Researcher: The target is a bacterial addiction module component: MSKDEYLIIYPIPSLVSTLISRERDKGSPLTEEEVIEIRDNCEAVAVPPDVARKIDEARGYLDIDPENCWEEWQRARKEPMDS

The starting antibody Fv, numbered sequentially along each chain, is: VH: QVQLVQSGAEVKKPGASVKVSCKASGYNFTKGYMHWVRQAPGQGLEWMGRIYLKDGETKYAPRLQDRVTMTRDTSTSTVYMELSSLRSEDTAVYYCARLYSPDLEYWGQGTTVTVSS VL: DVVMTQSPLSLPVTLGQPASISCKSSQSLEDLLPFSLVNWFQQRPGQSPRRLIYEVMFRDSGVPDRFSGSGSGTDFTLKISRVEAEDVGVYYCMQTNALPDTFGQGTRLEIK

The two are predicted to dock like this:
């Protein structure tokens, strides 16, 4: 499979950072509709999977998956505080 | 509630090895990376390496890679950093540090390792 | 290795006045990854480091909004709009665009 056929849409800045910043500015939890709207309007690049992994390693954390962003956002908000 | 608790201070002779533990509680241990950073007395921070907690893959600073080994034990939520062939220059406080999400970080309390004859 | 050079190394500041700390990389970080990954840490006396800023400009949870970060390419800046007594400590920048991760040498902030 050529790299051109297997590209990942990678938010920059990270989607999770954008959501955290927007929630802080709002002052209350983001709704699902707000999370999806933020995801749909974020800037992103198309990169091969190995580049995406290098960025993840360099950042030191894993971004949430844009295609499952609401479920992963809810998990991201809770895990450090709930566990 | 999230804590990284490191093992106690160590005094070692040159040529020995030291293994520092970092036990995590209060979060999902299998996500993200654990970093090790050291700080010699009166000096700045030096990145030693990191371990990916899900699969144990490591990256080390080239200056240390012949002497450092990082491992993790998911059953005990513990990361280990072992440094061999110790020299006096390795005298430092050793920190583990964890990022769980981009706006949250956790540091261990630090482990003082003293290398002297 | 990417060298991160901080200036000044010693920064005496009057309470309530602004402070600015510069960090310069030995090569453009955006040549290594498509964006800059620069963190800023504070280490208060006797304490573990604490991250203030990640990815150049995002504040960690609980970090006051008087701290801000900016920069691109080779030049990065941490600003404190009004210095408070609790801000005393050593500040470090760190890049993670290329292995090994590297810290600047630190800037000691003191109240004069």
């Amino acid at each position: 499979m050529s790299k051109d056929e297997y590209l990942i849409i990678y938010p920059i800045p990270s989607l999770v950072s954008t959501l955290i910043s927007r929630e802080r500015d709002k002052g209350s939890p983001l709704t699902e509709e707000e999370v999806i709207e933020i995801r749909d309007n974020c800037e992103a690049v198309a990169v091969p999977p190995d580049v995406a992994r290098k960025i993840d390693e360099a950042r030191g954390y894993l971004d949430i998956d844009p295609e499952n962003c609401w479920e992963e956002w809810q998990r991201a908000r809770k895990e450090p505080m709930d566990s | 509630q999230v804590q990284l608790v490191q093992s106690g201070a160590e005094v070692k002779k040159p040529g020995a090895s030291v293994k520092v533990s970092c036990k995590a509680s209060g979060y999902n241990f299998t996500k993200g990376y654990m970093h090790w950073v050291r700080q010699a007395p009166g000096q700045g921070l030096e990145w030693m390496g990191r371990i990916y907690l899900k699969d144990g893959e490591t990256k080390y600073a080239p200056r240390l890679q012949d002497r450092v080994t990082m491992t993790r034990d998911t059953s005990t939520s513990t990361v280990y950093m072992e440094l061999s062939s110790l020299r006096s220059e390795d005298t430092a406080v050793y920190y583990c540090a964890r990022l769980y999400s981009p706006d949250l970080e956790y540091w261990g309390q630090g482990t003082t390792v003293t290398v002297s004859s | 290795d990417v060298v991160m050079t901080q200036s000044p190394l010693s920064l005496p500041v009057t309470l309530g006045q602004p402070a600015s700390i510069s960090c310069k990389s030995s090569q453009s970080l955006e040549d290594l990854l498509p964006f800059s990954l620069v963190n800023w840490f504070q280490q208060r006396p006797g304490q573990s480091p604490r991250r203030l800023i990640y990815e150049v400009m995002f504040r960690d949870s609980g970090v006051p909004d008087r701290f801000s970060g900016s920069g691109s390419g080779t030049d990065f800046t941490l600003k404190i709009s009004r210095v408070e007594a609790e801000d005393v400590g050593v500040y470090y920048c760190m890049q993670t665009n290329a292995l090994p991760d590297t810290f600047g040498q630190g800037t000691r902030l003191e109240i004069k």

Modeller: All structures and changes in binding here are computed, not measured.

Researcher: Should I worry that VH Pro102Gly + VL Thr96Ala might wreck binding?

Modeller: Yes, binding is predicted to worsen greatly. In the starting design, VH Pro102 rests against target Val16, Ile20 and Tyr61, while VL Thr96 hydrogen-bonds to the backbone of target Ala58. The variant has no reliable pose. Losing proline's rigid, nonpolar ring is a plausible cause, but neither mutation is isolated. The start remains the incumbent.

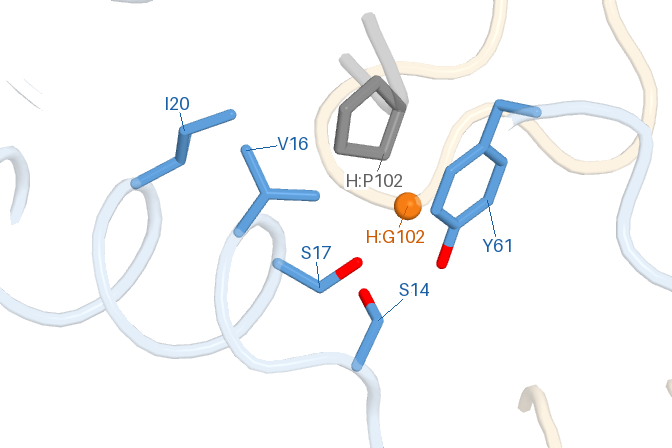
VH Pro102Gly near target Val16, Ile20 and Tyr61, with the old side chain gray, the new one orange and target residues blue. The close-ups each come from a single predicted structure, whose polar contacts are dashed; the description keeps to bonds found in a majority of the models.

Researcher: What does VH Lys59Asn do to the strength of the complex?

Modeller: It is predicted to strengthen it, making this the incumbent. Lysine only grazes target Glu57, and asparagine makes no steady contact. The gain may come from a shift in pose: VH Arg98 pairs with target Asp82, VH Pro102 reaches target Met81 and VL Pro34 meets target Val51, although VH Arg50 loses its salt bridge to target Glu57.

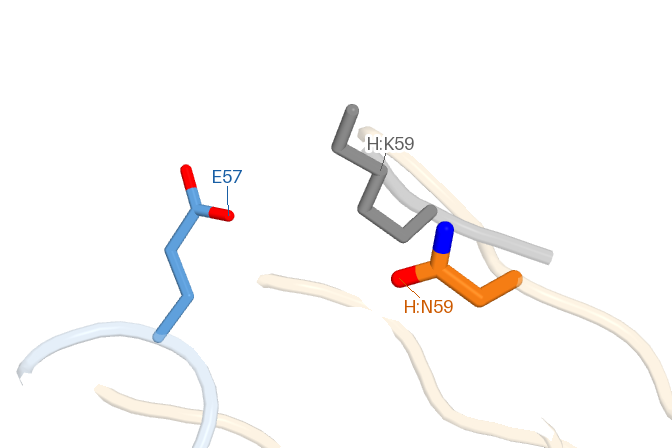
VH Lys59Asn beside target Glu57.

Researcher: True or false: VL Phe58His would boost affinity.

Modeller: False; predicted affinity goes down, so phenylalanine stays. Its ring covers target Pro13, Ser17, Thr18 and Ser21, whereas histidine keeps only Pro13. The smaller, more polar ring probably covers this helix less well. Contacts also change elsewhere, including loss of the salt bridge from VH Arg98 to target Asp82.

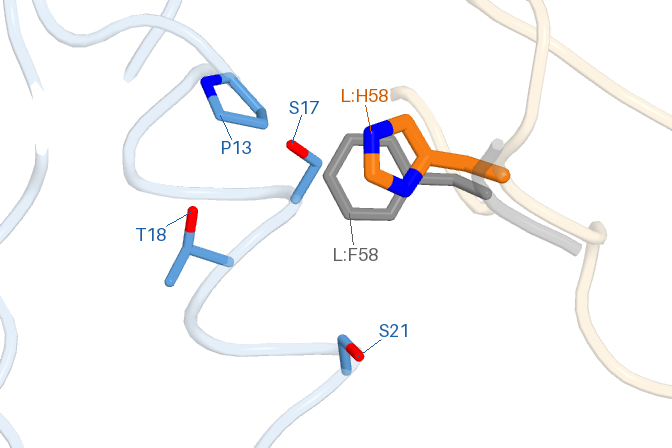
VL Phe58His with target Pro13, Ser17, Thr18 and Ser21.

Researcher: Verdict on VH Lys31Ser + VH Tyr100Leu?

Modeller: Neutral in the prediction, so the incumbent stands. Serine gives up lysine's hydrogen bond to the backbone of target Ser83. Leucine keeps tyrosine's contact with target Gly60 but loses target Arg59. Neither lost contact seems essential.

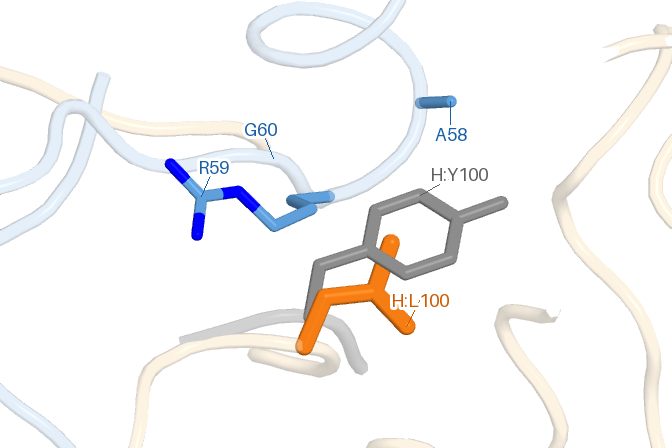
VH Tyr100Leu with target Ala58, Arg59 and Gly60.

Researcher: Does VH Asn59Lys + VL Leu99Val sacrifice binding strength?

Modeller: No, predicted strength improves greatly, and this becomes the incumbent. The restored lysine forms a salt bridge with target Glu57, which asparagine lacks. VH Leu99 now meets target Gly60, while VH Tyr100 leaves that glycine for target Pro80 and a backbone hydrogen bond with target Met81.

VL Leu99Val is now the only difference from the start, which suggests that it matters. Yet neither leucine nor valine there steadily touches the target, so its effect is presumably indirect.

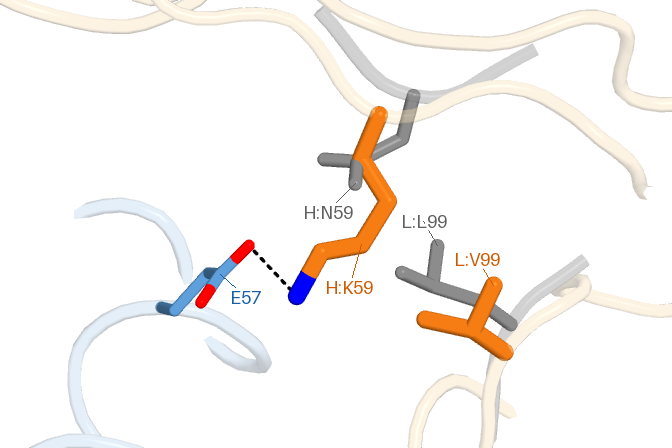
VH Asn59Lys + VL Leu99Val with target Glu57.

Researcher: What does VL Leu37Ala + VL Thr96Lys do to affinity for the target?

Modeller: It raises predicted affinity, and both mutations carry forward. Locally, contact is lost: leucine lies against target Ala58 and Arg59, and threonine hydrogen-bonds to the Ala58 backbone, while their replacements only brush Ala58. However, VL Phe35 now settles against both target residues, and VL Leu33 reaches target Lys54. The pair may let that VL loop seat better, though neither mutation can be credited alone.

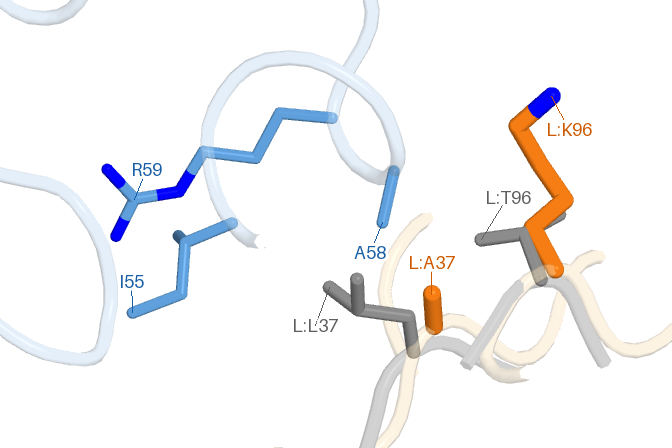
VL Leu37Ala + VL Thr96Lys with target Ile55, Ala58 and Arg59.

Researcher: I'm worried VH Asn28Thr + VH Lys31Thr might ruin binding. Should I be?

Modeller: No, predicted binding hardly moves, and the incumbent stays. VH position 28 has no steady contact with either side chain, and threonine at 31 loses only lysine's glancing touch on target Met81. Both positions appear peripheral.

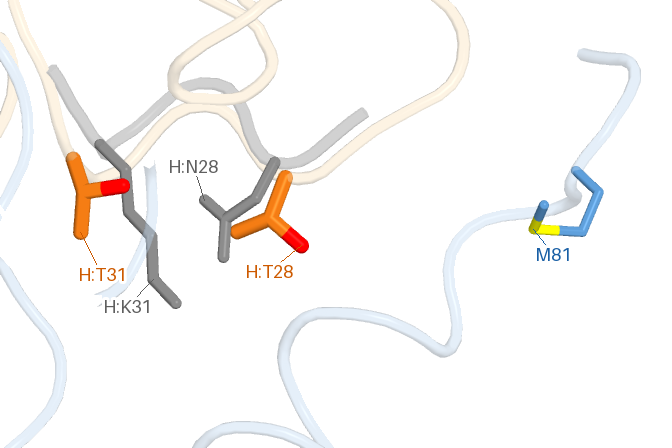
VH Asn28Thr + VH Lys31Thr near target Met81.

Researcher: How does VH Asp103Glu + VL Leu33Ile affect the strength of the complex?

Modeller: Nothing notable is predicted, so neither is kept. Glutamate still touches target Ile20 but lacks aspartate's salt bridge to target Arg24. Isoleucine keeps leucine's contact with target Lys54 and adds Ile55, while VL Pro34 and Phe35 lose target Val51 and Ala58, respectively. The gain and losses may cancel.

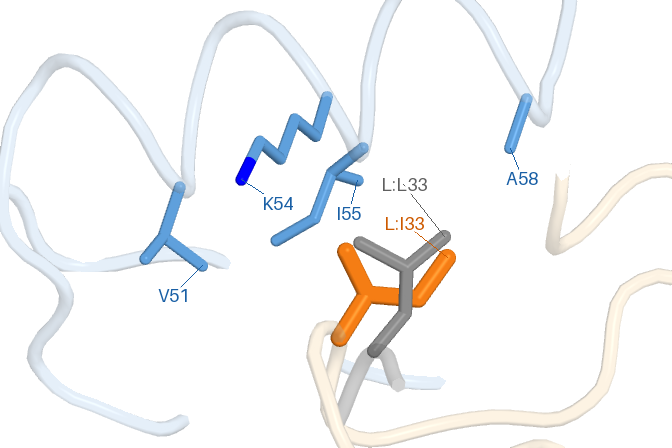
VL Leu33Ile with target Val51, Lys54, Ile55 and Ala58.

Researcher: True or false: VH Tyr27Met + VH Asn28Tyr would increase affinity.

Modeller: False; computed affinity stays level, and the incumbent holds. Neither original residue steadily contacts the target. The methionine grazes target Met81 and the new tyrosine leans on target Asp82, but extra contact so near the target's chain end seems to add little.

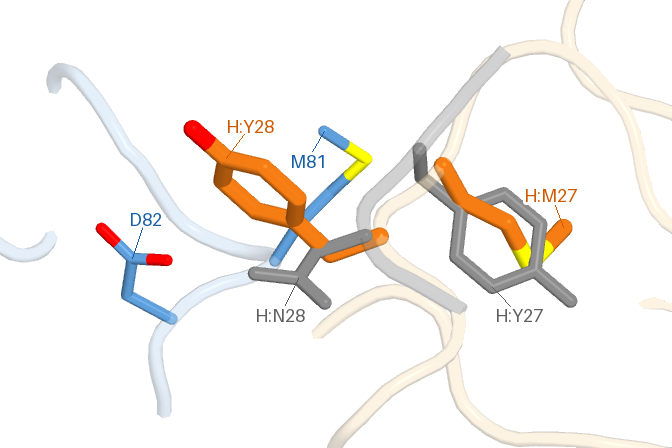
VH Tyr27Met + VH Asn28Tyr with target Met81 and Asp82.

Researcher: Your verdict on VH Asp103Asn + VL Met57Ser?

Modeller: Neutral as modelled, so neither is adopted. Asparagine stays against target Ile20 but, being uncharged, loses the salt bridge to target Arg24. Serine drops methionine's contact with target Pro13. Both lost interactions look dispensable.

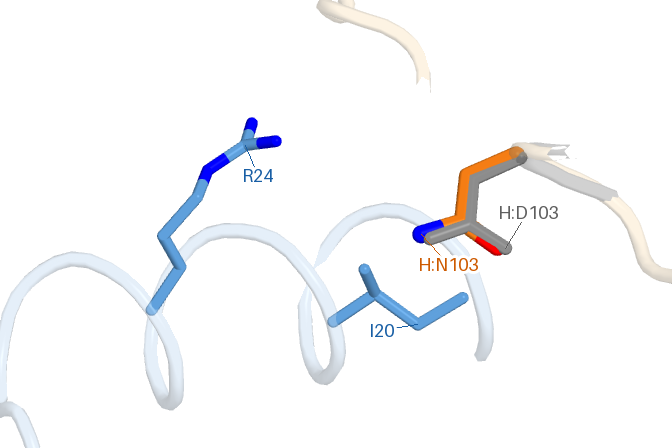
VH Asp103Asn with target Ile20 and Arg24.

Researcher: Does VH Asp103Asn + VL Met57Leu cost binding strength?

Modeller: No, strength is expected to be preserved, and the incumbent remains. Asparagine again keeps target Ile20 without the Arg24 bridge, and leucine, though nonpolar like methionine, also misses target Pro13. A salt bridge from VH Arg98 to target Asp82 appears, while VL Phe35 loses target Ala58.

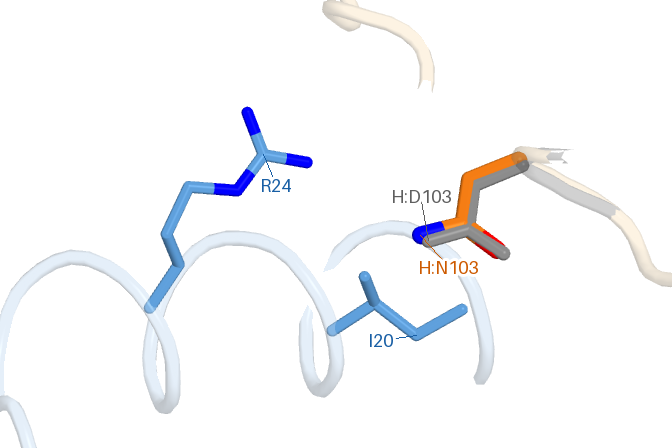
VH Asp103Asn beside target Ile20 and Arg24.

Researcher: What happens to affinity with VH Tyr100Trp + VL Tyr54Ile?

Modeller: Predicted affinity falls sharply, so both tyrosines stay. Tryptophan keeps the contact with target Pro80 and makes a backbone hydrogen bond with target Met81. Isoleucine, however, only skims target Ser17, where VL Tyr54 both packs and hydrogen-bonds. Packing is also lost between VL Glu55 and target Tyr61, and between VH Tyr33 and target Gly60. The VL mutation looks the likelier cause, though tryptophan's bulk could contribute.

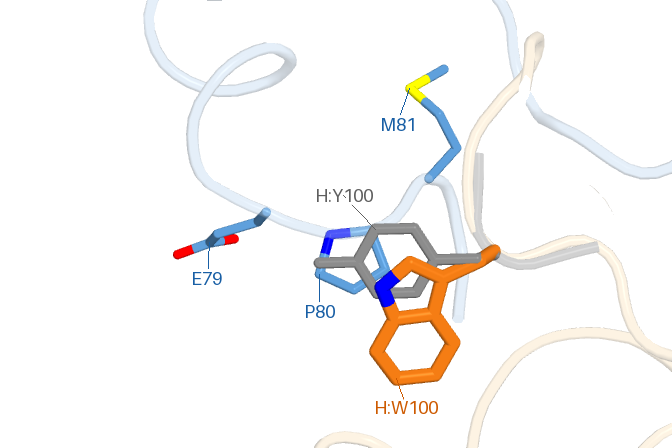
VH Tyr100Trp with target Glu79, Pro80 and Met81.

Researcher: Is there reason to fear that VH Lys31Met wrecks binding?

Modeller: No, it is predicted to leave binding alone, and it is not kept. Lysine scarcely reaches target Met81, and methionine has no lasting contact. This agrees with the serine and threonine variants in suggesting a tolerant position.

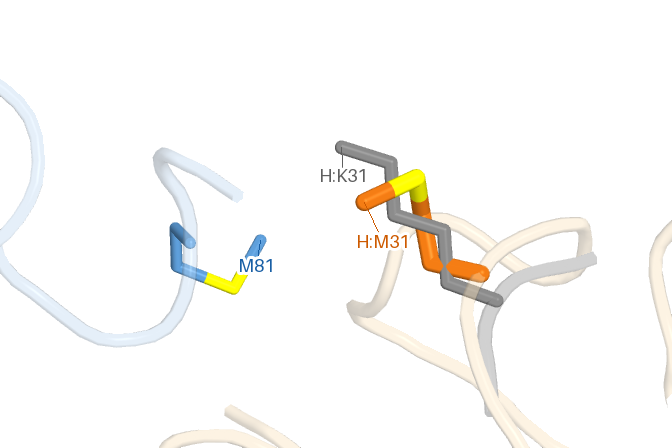
VH Lys31Met near target Met81.

Researcher: What does VH Asn28Thr + VH Leu99Gln do to the complex's strength?

Modeller: Nothing notable in the prediction, so the incumbent stays. VH position 28 still has no steady contact. Glutamine preserves leucine's packing against target Gly60 and adds a hydrogen bond to the backbone of target Arg59, which may only repay the cost of taking its amide out of water.

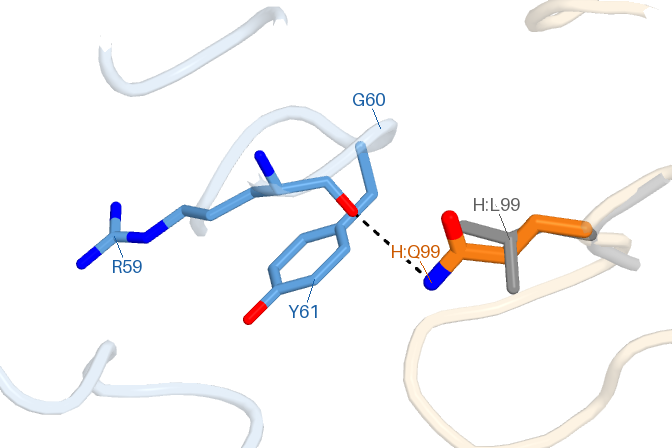
VH Leu99Gln with target Arg59, Gly60 and Tyr61.

Researcher: True or false: VH Arg50Asn + VH Leu99Tyr would improve affinity.

Modeller: False; modelled affinity drops, and the variant is set aside. Asparagine loses arginine's salt bridge with target Glu57, and tyrosine only grazes target Gly60, where leucine packs. The lost charge pair, a poorly fitting ring or both could be responsible.

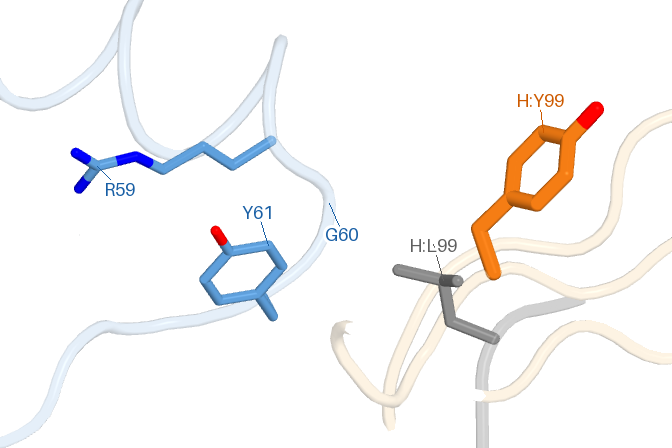
VH Leu99Tyr with target Arg59, Gly60 and Tyr61.

Researcher: Verdict on VL Glu55Ile + VL Met57Phe?

Modeller: Strongly detrimental to predicted binding, so neither is kept. In the incumbent, the glutamate packs against and hydrogen-bonds to target Tyr61, and the methionine touches target Pro13. The variant's pose is too uncertain to assign contacts. Since VL position 57 accepts serine and leucine in other variants, losing the glutamate is a reasonable suspect, but phenylalanine might also crowd the site.

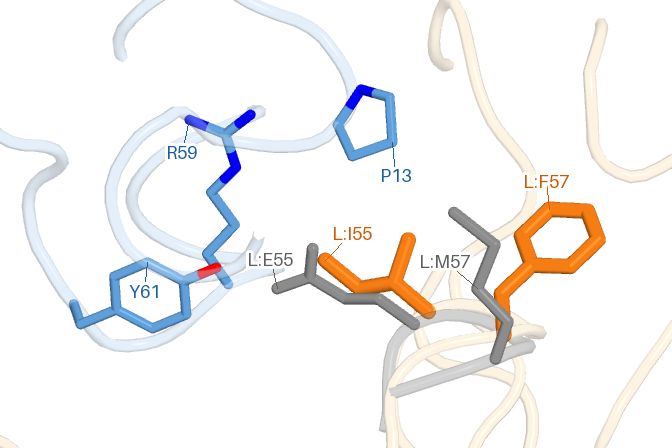
VL Glu55Ile + VL Met57Phe laid onto the incumbent's pose, with target Pro13, Arg59 and Tyr61.

Researcher: Which design ranks best overall?

Modeller: The one carrying VL Leu37Ala + VL Thr96Lys + VL Leu99Val, with VH as it starts. It is predicted to bind far better than the starting design, with a confidently modelled interface. Its sequence is: VH: QVQLVQSGAEVKKPGASVKVSCKASGYNFTKGYMHWVRQAPGQGLEWMGRIYLKDGETKYAPRLQDRVTMTRDTSTSTVYMELSSLRSEDTAVYYCARLYSPDLEYWGQGTTVTVSS VL: DVVMTQSPLSLPVTLGQPASISCKSSQSLEDLLPFSAVNWFQQRPGQSPRRLIYEVMFRDSGVPDRFSGSGSGTDFTLKISRVEAEDVGVYYCMQKNAVPDTFGQGTRLEIK

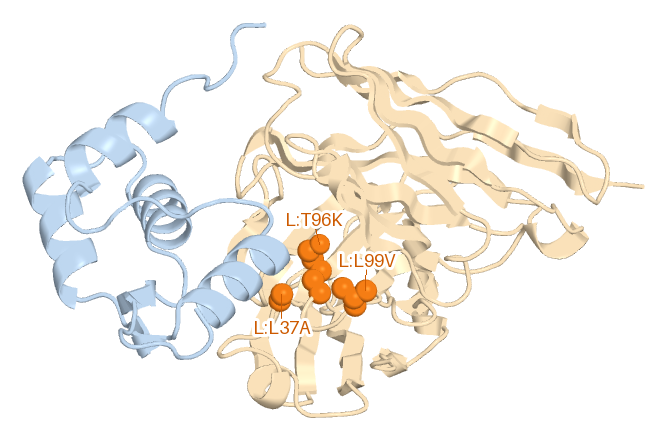
The whole final complex, with the target pale blue, the binder pale orange and side chains that differ from the start as orange spheres.

Researcher: What does this target want from a binder?

Modeller: The predictions favor nonpolar rings against its helices and neighboring loops. VL Pro34 and Phe35 cover target Ile12 and Ile55, VL Phe58 lies over target Pro13, Ser17 and Ser21, and VH Pro102 meets target Val16, Ile20 and Tyr61. VH Tyr33 and Leu99 rest against target Gly60, and VH Tyr100 against target Pro80.

They also favor specific polar partners: VL Tyr54 for target Ser17, VL Glu55 for target Tyr61, and positive VH Arg50 and Lys59 for target Glu57 in the final pose. In VL, valine at 99 and the pairing of alanine at 37 with lysine at 96 seem to help indirectly. VH 28 and 31 appear tolerant, and the charge at VH 103 looks optional.

The clearest thing to avoid is histidine at VL 58. On the less certain evidence of paired mutations, the predictions also disfavor removing the ring at VH 102, putting isoleucine in place of the hydrogen-bonding residues at VL 54 or 55, and losing VH Arg50 while enlarging VH 99.